Student: The target is a pathogenicity island protein from Staphylococcaceae.

Target sequence: MVKTLEKARVRELPTDHSQVFNVITNAPNKYITRDKVLRQLRLEINQANYRWLASIISDLVLRFKYPIGSCRTREKRGYYIITSKQDKDDAINTLESIIKGNIKRLEAVQSIKVKDEKGNEW

Starting minibinder sequence: GVDLTNLEDKSLAELAELVMQVKEEARRENMEPNDILIQLAKLFIVLQKKAKKAKDAGDEADYEEAIEILFAITFFLAGYFPGGNGGYLSDYNN

Backbone model:
Amino acid sequence: MVKTLEKARVRELPTDHSQVFNVITNAPNKYITRDKVLRQLRLEINQANYRWLASIISDLVLRFKYPIGSCRTREKRGYYIITSKQDKDDAINTLESIIKGNIKRLEAVQSIKVKDEKGNEW
Amino acid sequence: GVDLTNLEDKSLAELAELVMQVKEEARRENMEPNDILIQLAKLFIVLQKKAKKAKDAGDEADYEEAIEILFAITFFLAGYFPGGNGGYLSDYNN
């Protein structure tokens, strides 16, 4: 069962990852914004902590295989734990929308760095 | 620097490892933010192509693995875009 596996993974997580996962899992309305995650952890709202939180969430998904999605509506934004097929479909639809809206920017970013990485690293 | 050559020939497991390596280099503050964005953009584009190919072929296991890695990239990059919130690369303000 997904819930049982997630409990076992939480007990094995590093402290920071466990704290973030627990805040998201215990969100009273399912969705929790990054600002509210930071405030519940008693961290300042600043760019360094946004990057720290983003890195932790990324690790939870990639290294520790916790299924975390993000909110699709502009009125409710934030992270949530994927616990159903509908949640998974919603998260994938959000990702696909983000890909479509940003692929041109990502391709442009890729082109700029190619010149700097190859021509100027000597 | 992380070696990002021949990405289209790599397995999903190898691509996931490369994503972890870029993230680790970023944590060590060895890279400029733009360098991080460019490297993850290269990985993202290849993974998006692999996800589309898997979806078109009905390979649900590969599709879900590629999607998982794409989620991880987008979550990480949210810390580098102005106005990121808890979502992906879009300009969210929370």

Tutor: All structures and binding changes here are computed predictions, not measurements.

Student: How does binding shift, if at all, with L89Y?

Tutor: It isn't predicted to shift. The binder's loop residue Leu89 rests against target Ile98 and Asn102. In an altered pose, tyrosine instead meets target Arg34, Ser70 and Tyr79. Contacts elsewhere come and go, so the trade seems even. The starting design remains the template, the best so far.

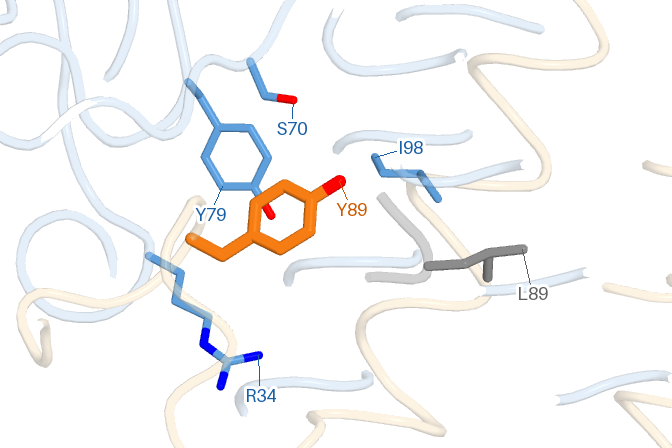
L89Y, with the old binder overlaid on the new pose: old side chain gray, new orange, and target Arg34, Ser70, Tyr79 and Ile98 blue. The close-ups each come from a single predicted structure, whose polar contacts are dashed; the text counts only contacts that most of the models share.

Student: Does the F71M variant bind less or more avidly than the template?

Tutor: More avidly, by prediction. In binder helix 3, Phe71 touches target Ala91 and Leu95. Methionine keeps only Ala91, but the binder gains contacts with target Val109 and Arg72 elsewhere. Perhaps a flexible chain lets the surfaces settle together better than a rigid ring. F71M joins the template.

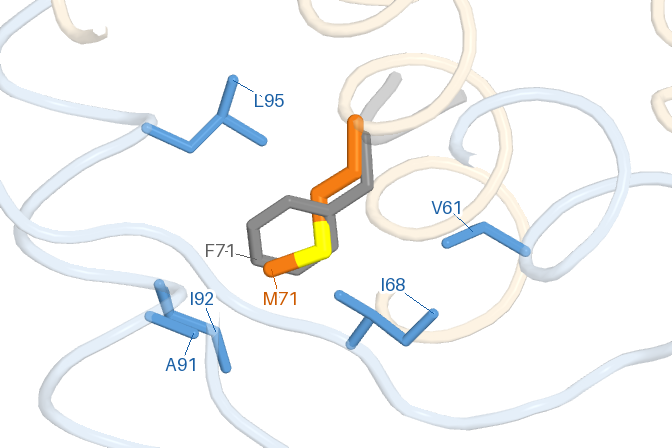
F71M among target Val61, Ile68, Ala91, Ile92 and Leu95.

Student: Does N93D weaken the interaction?

Tutor: No, the modelled interaction is essentially unaffected. The binder's loop residue Asn93 only grazes the target, whereas aspartate forms a salt bridge with target Arg77. The pose moves and helix 2 loses some packing, possibly cancelling that gain. Asn93 stays.

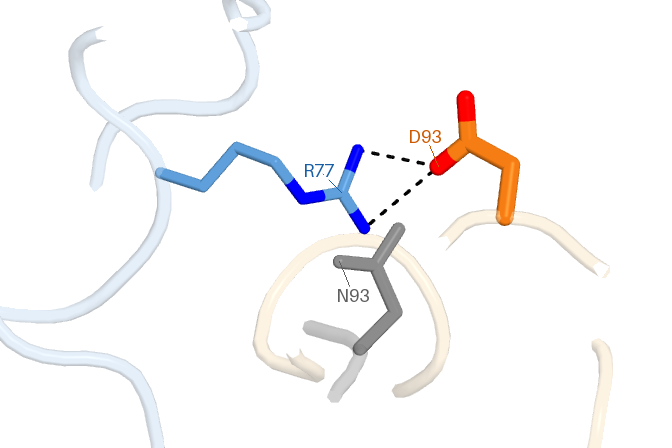
N93D beside target Arg77, with the old binder overlaid on the new pose.

Student: Predict the consequence of E68T for target engagement.

Tutor: Probably no change. In binder helix 3, Glu68 pairs with target Lys65, while threonine touches target Val61 instead. The salt bridge looks dispensable, but the template keeps it.

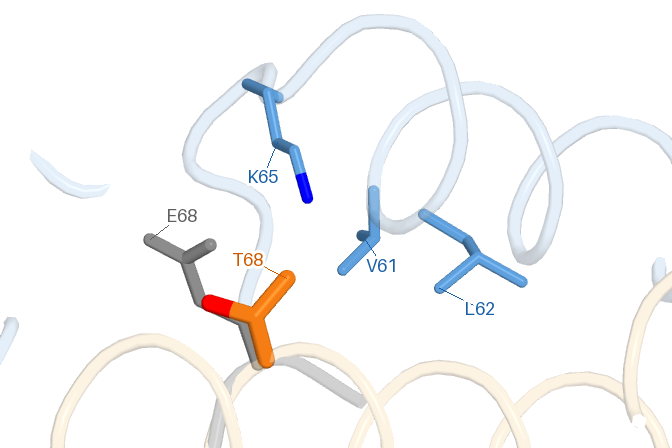
E68T near target Val61, Leu62 and Lys65.

Student: Does binding shift with L89M?

Tutor: No shift is predicted. Binder Leu89 touches target Ile98, and methionine finds no lasting partner, suggesting that this loop contact matters little here. Leucine stays.

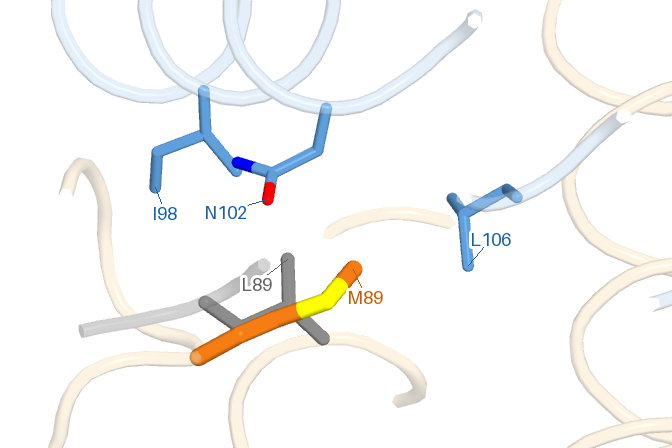
L89M near target Ile98, Asn102 and Leu106.

Student: Is binding less or more avid with R27I?

Tutor: More avid, in the model. Arg27, in binder helix 1, hydrogen-bonds to target Ser55 and pairs with Asp59, but also lies near the target's positive Arg63. Isoleucine merely brushes Ser55, and the pose adjusts. Relief of charge repulsion may outweigh the lost bonds. R27I is carried forward.

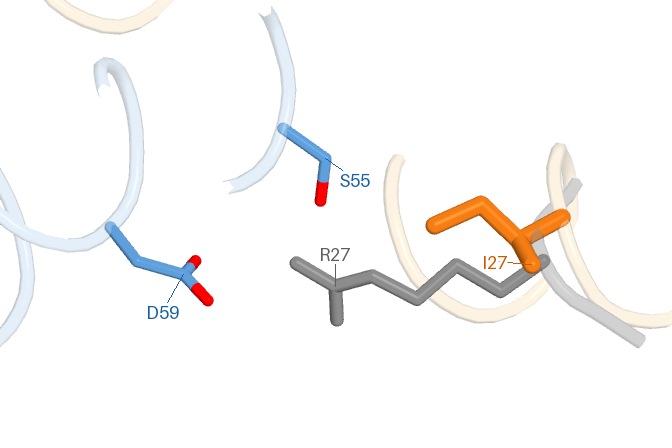
R27I beside target Ser55 and Asp59.

Student: Does I69F weaken the interaction?

Tutor: Yes, it is predicted to. Ile69, in binder helix 3, sits against target Leu62, and so does phenylalanine. The contacts don't explain the loss, though the ring may be too bulky. Ile69 stays.

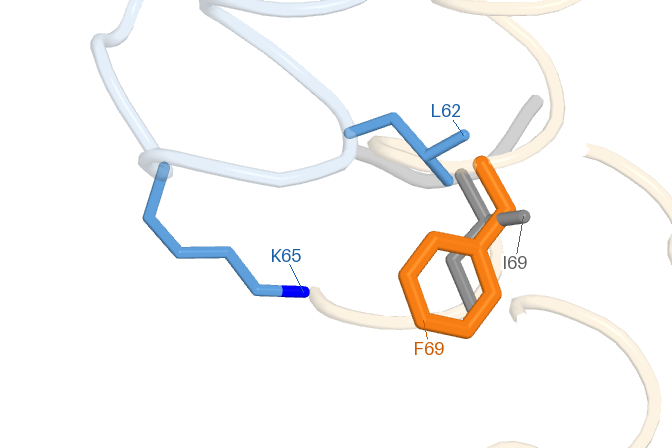
I69F beside target Leu62 and Lys65.

Student: What do you predict for engagement with M20G?

Tutor: Probably weaker engagement. Met20, in binder helix 1, lies across target Leu62 and Arg63. Glycine scarcely reaches Leu62, and the pose moves. Lost nonpolar packing is a likely cause, and glycine also tends to destabilize helices. The edit is dropped.

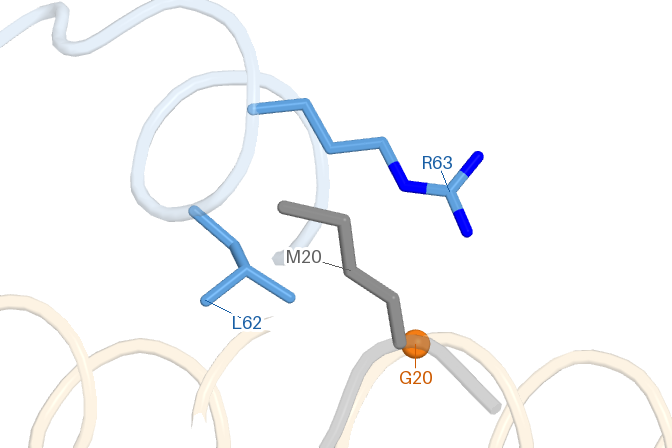
M20G beside target Leu62 and Arg63.

Student: Which way, if any, does Q48M shift binding?

Tutor: Neither way, by prediction. Gln48, in binder helix 2, has no consistent partner in this template. Methionine reaches target Ile99 and Trp122, but the pose changes and contacts with target Ile92 and Leu95 are lost, perhaps offsetting the gain. Gln48 stays.

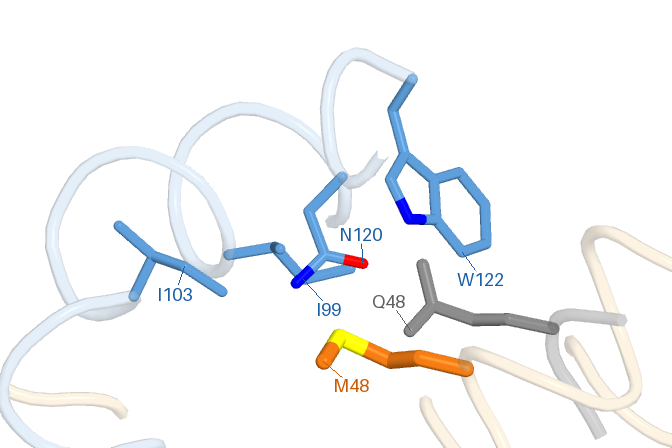
Q48M near target Ile99, Ile103, Asn120 and Trp122.

Student: Does the I69V variant bind less or more avidly?

Tutor: About equally avidly, as modelled. Valine preserves the binder's contact with target Leu62 despite a change in pose. This site seems to accept a smaller branched side chain more readily than a ring. The template is unchanged.

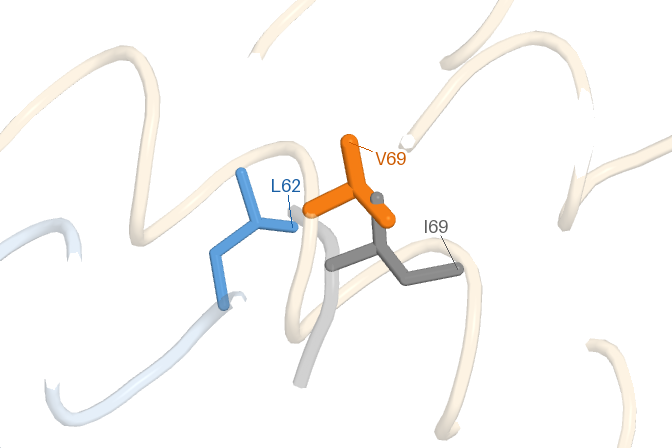
I69V beside target Leu62.

Student: Does Y80L weaken the interaction?

Tutor: Yes, the predicted weakening is large. Tyr80, at the end of binder helix 3, lies against target Arg51. Leucine still touches it, in a shifted pose. An aromatic face can interact favorably with arginine's flat, charged end, which may be what leucine lacks. Tyr80 stays.

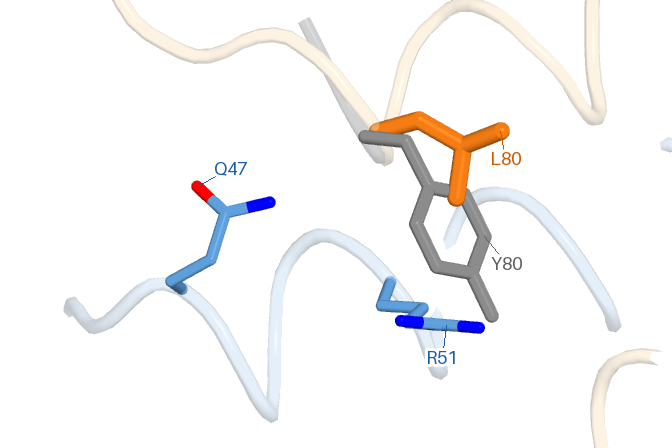
Y80L near target Gln47 and Arg51.

Student: Predict what G79Q does to engagement.

Tutor: Probably much weaker engagement. Gly79, in binder helix 3, hydrogen-bonds through its backbone to target Gln47. Glutamine instead presses against target Tyr50, Arg51 and Ala54, and the pose moves. The added side chain plausibly prevents the helix from approaching closely. Glycine stays.

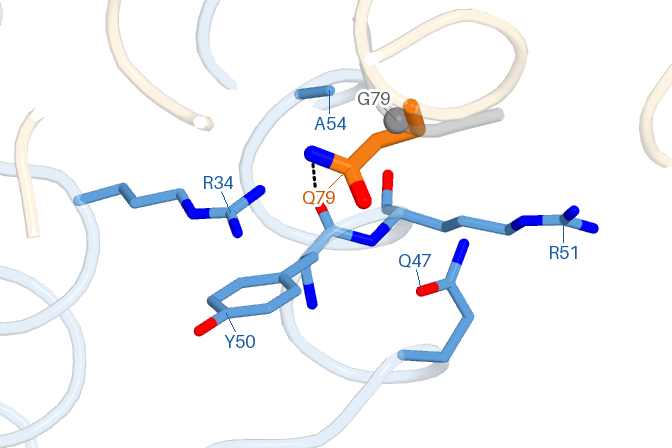
G79Q among target Arg34, Gln47, Tyr50, Arg51 and Ala54.

Student: How does binding shift, if at all, with G79L?

Tutor: Predicted binding shifts far downward. No reliable pose emerges, so nothing can be said about what replaces the bond to target Gln47. With polar and nonpolar replacements both faring badly, lack of room is the likeliest reason. The edit is dropped.

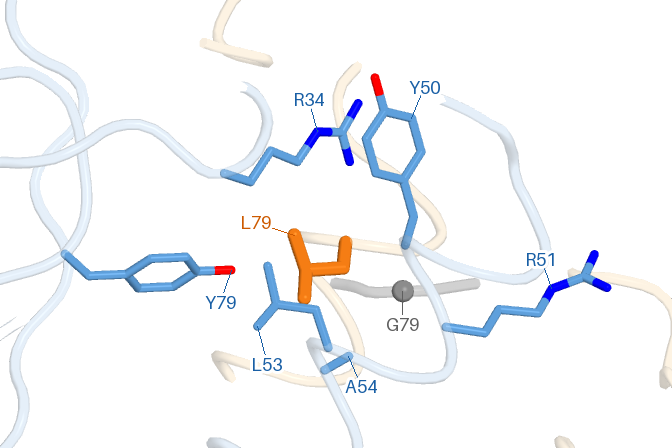
G79L with target Arg34, Tyr50, Arg51, Leu53, Ala54 and Tyr79.

Student: Is the D91G variant less or more avid than the template?

Tutor: It is expected to be equally avid. The binder's loop residue Asp91 bonds with target Thr33, Asp35 and Arg39, though Asp35 shares its negative charge. Glycine only skims target Ser70 in a rearranged pose. Reduced repulsion and new contacts elsewhere may balance the losses. Asp91 stays.

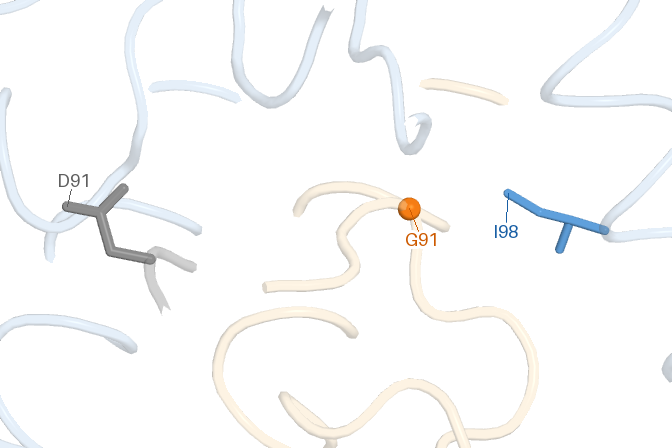
D91G with target Ile98, the old binder overlaid on the new pose.

Student: Does Y80D weaken the interaction?

Tutor: Yes, greatly, in the prediction. The binder gives up Tyr80's contact with target Arg51, and aspartate turns to target Tyr79 and Arg34, forming a salt bridge with the latter. Helix 3 also loses contacts with target Val61, Ile92 and Leu95. A new charge pair apparently cannot replace the ring, so tyrosine stays.

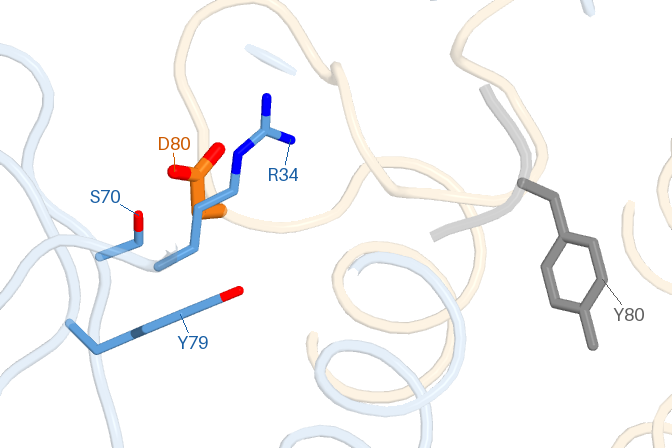
Y80D near target Arg34, Ser70 and Tyr79.

Student: What is the expected consequence of F44M for engagement?

Tutor: Probably stronger engagement. Phe44, in binder helix 2, touches target Ile99. Methionine lies against target Asn102 instead, while binder Leu70 now reaches Ile99. The slimmer chain may let its neighbors fit better. F44M enters the template.

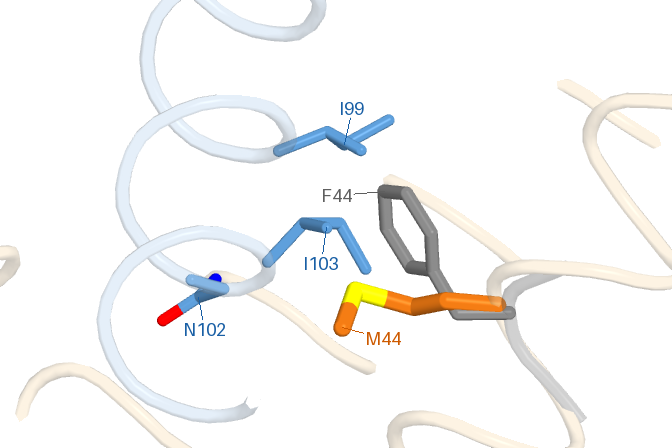
F44M beside target Ile99, Asn102 and Ile103.

Student: Does E68M shift binding either way?

Tutor: Computed binding doesn't shift. Binder Glu68's salt bridge gives way to packing against target Val61, Leu62 and Lys65. As in the threonine round, nonpolar contact seems a fair exchange for the charge pair. Glu68 stays.

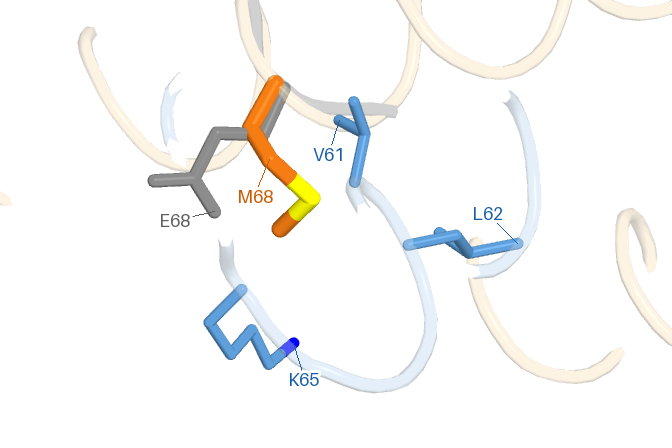
E68M beside target Val61, Leu62 and Lys65.

Student: Which design ranks best overall?

Tutor: The R27I/F44M/F71M variant, which is predicted to bind far better than the start.

Its sequence is: GVDLTNLEDKSLAELAELVMQVKEEAIRENMEPNDILIQLAKLMIVLQKKAKKAKDAGDEADYEEAIEILMAITFFLAGYFPGGNGGYLSDYNN

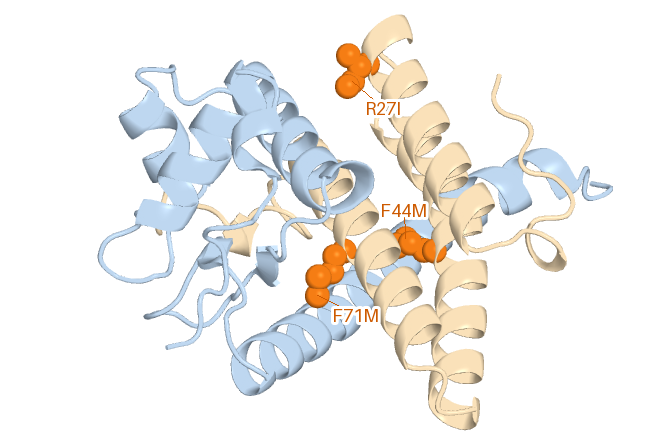
The final complex, with the target pale blue, the binder pale orange and the side chains changed by R27I/F44M/F71M as orange spheres.

Student: What does this target want from a binder?

Tutor: The predictions most strongly favor keeping glycine at binder position 79, where larger side chains seem not to fit, and tyrosine at 80, against target Arg51. They also favor covering target Leu62 with binder Met20 and a compact branched residue at 69, avoiding glycine at the first and phenylalanine at the second. Binder Phe75 sits in a broad patch that includes target Ile57, Val61 and Tyr79, though no round tests it.

Along the target helix bearing Leu95 and Asn102, the predictions prefer flexible methionine to phenylalanine at binder positions 44 and 71. At binder position 27, they prefer isoleucine to an arginine close to target Arg63. Binder positions 48, 68, 89, 91 and 93 tolerate the edits tried. Overall, the predictions favor a close fit of shape over simply adding contacts or salt bridges.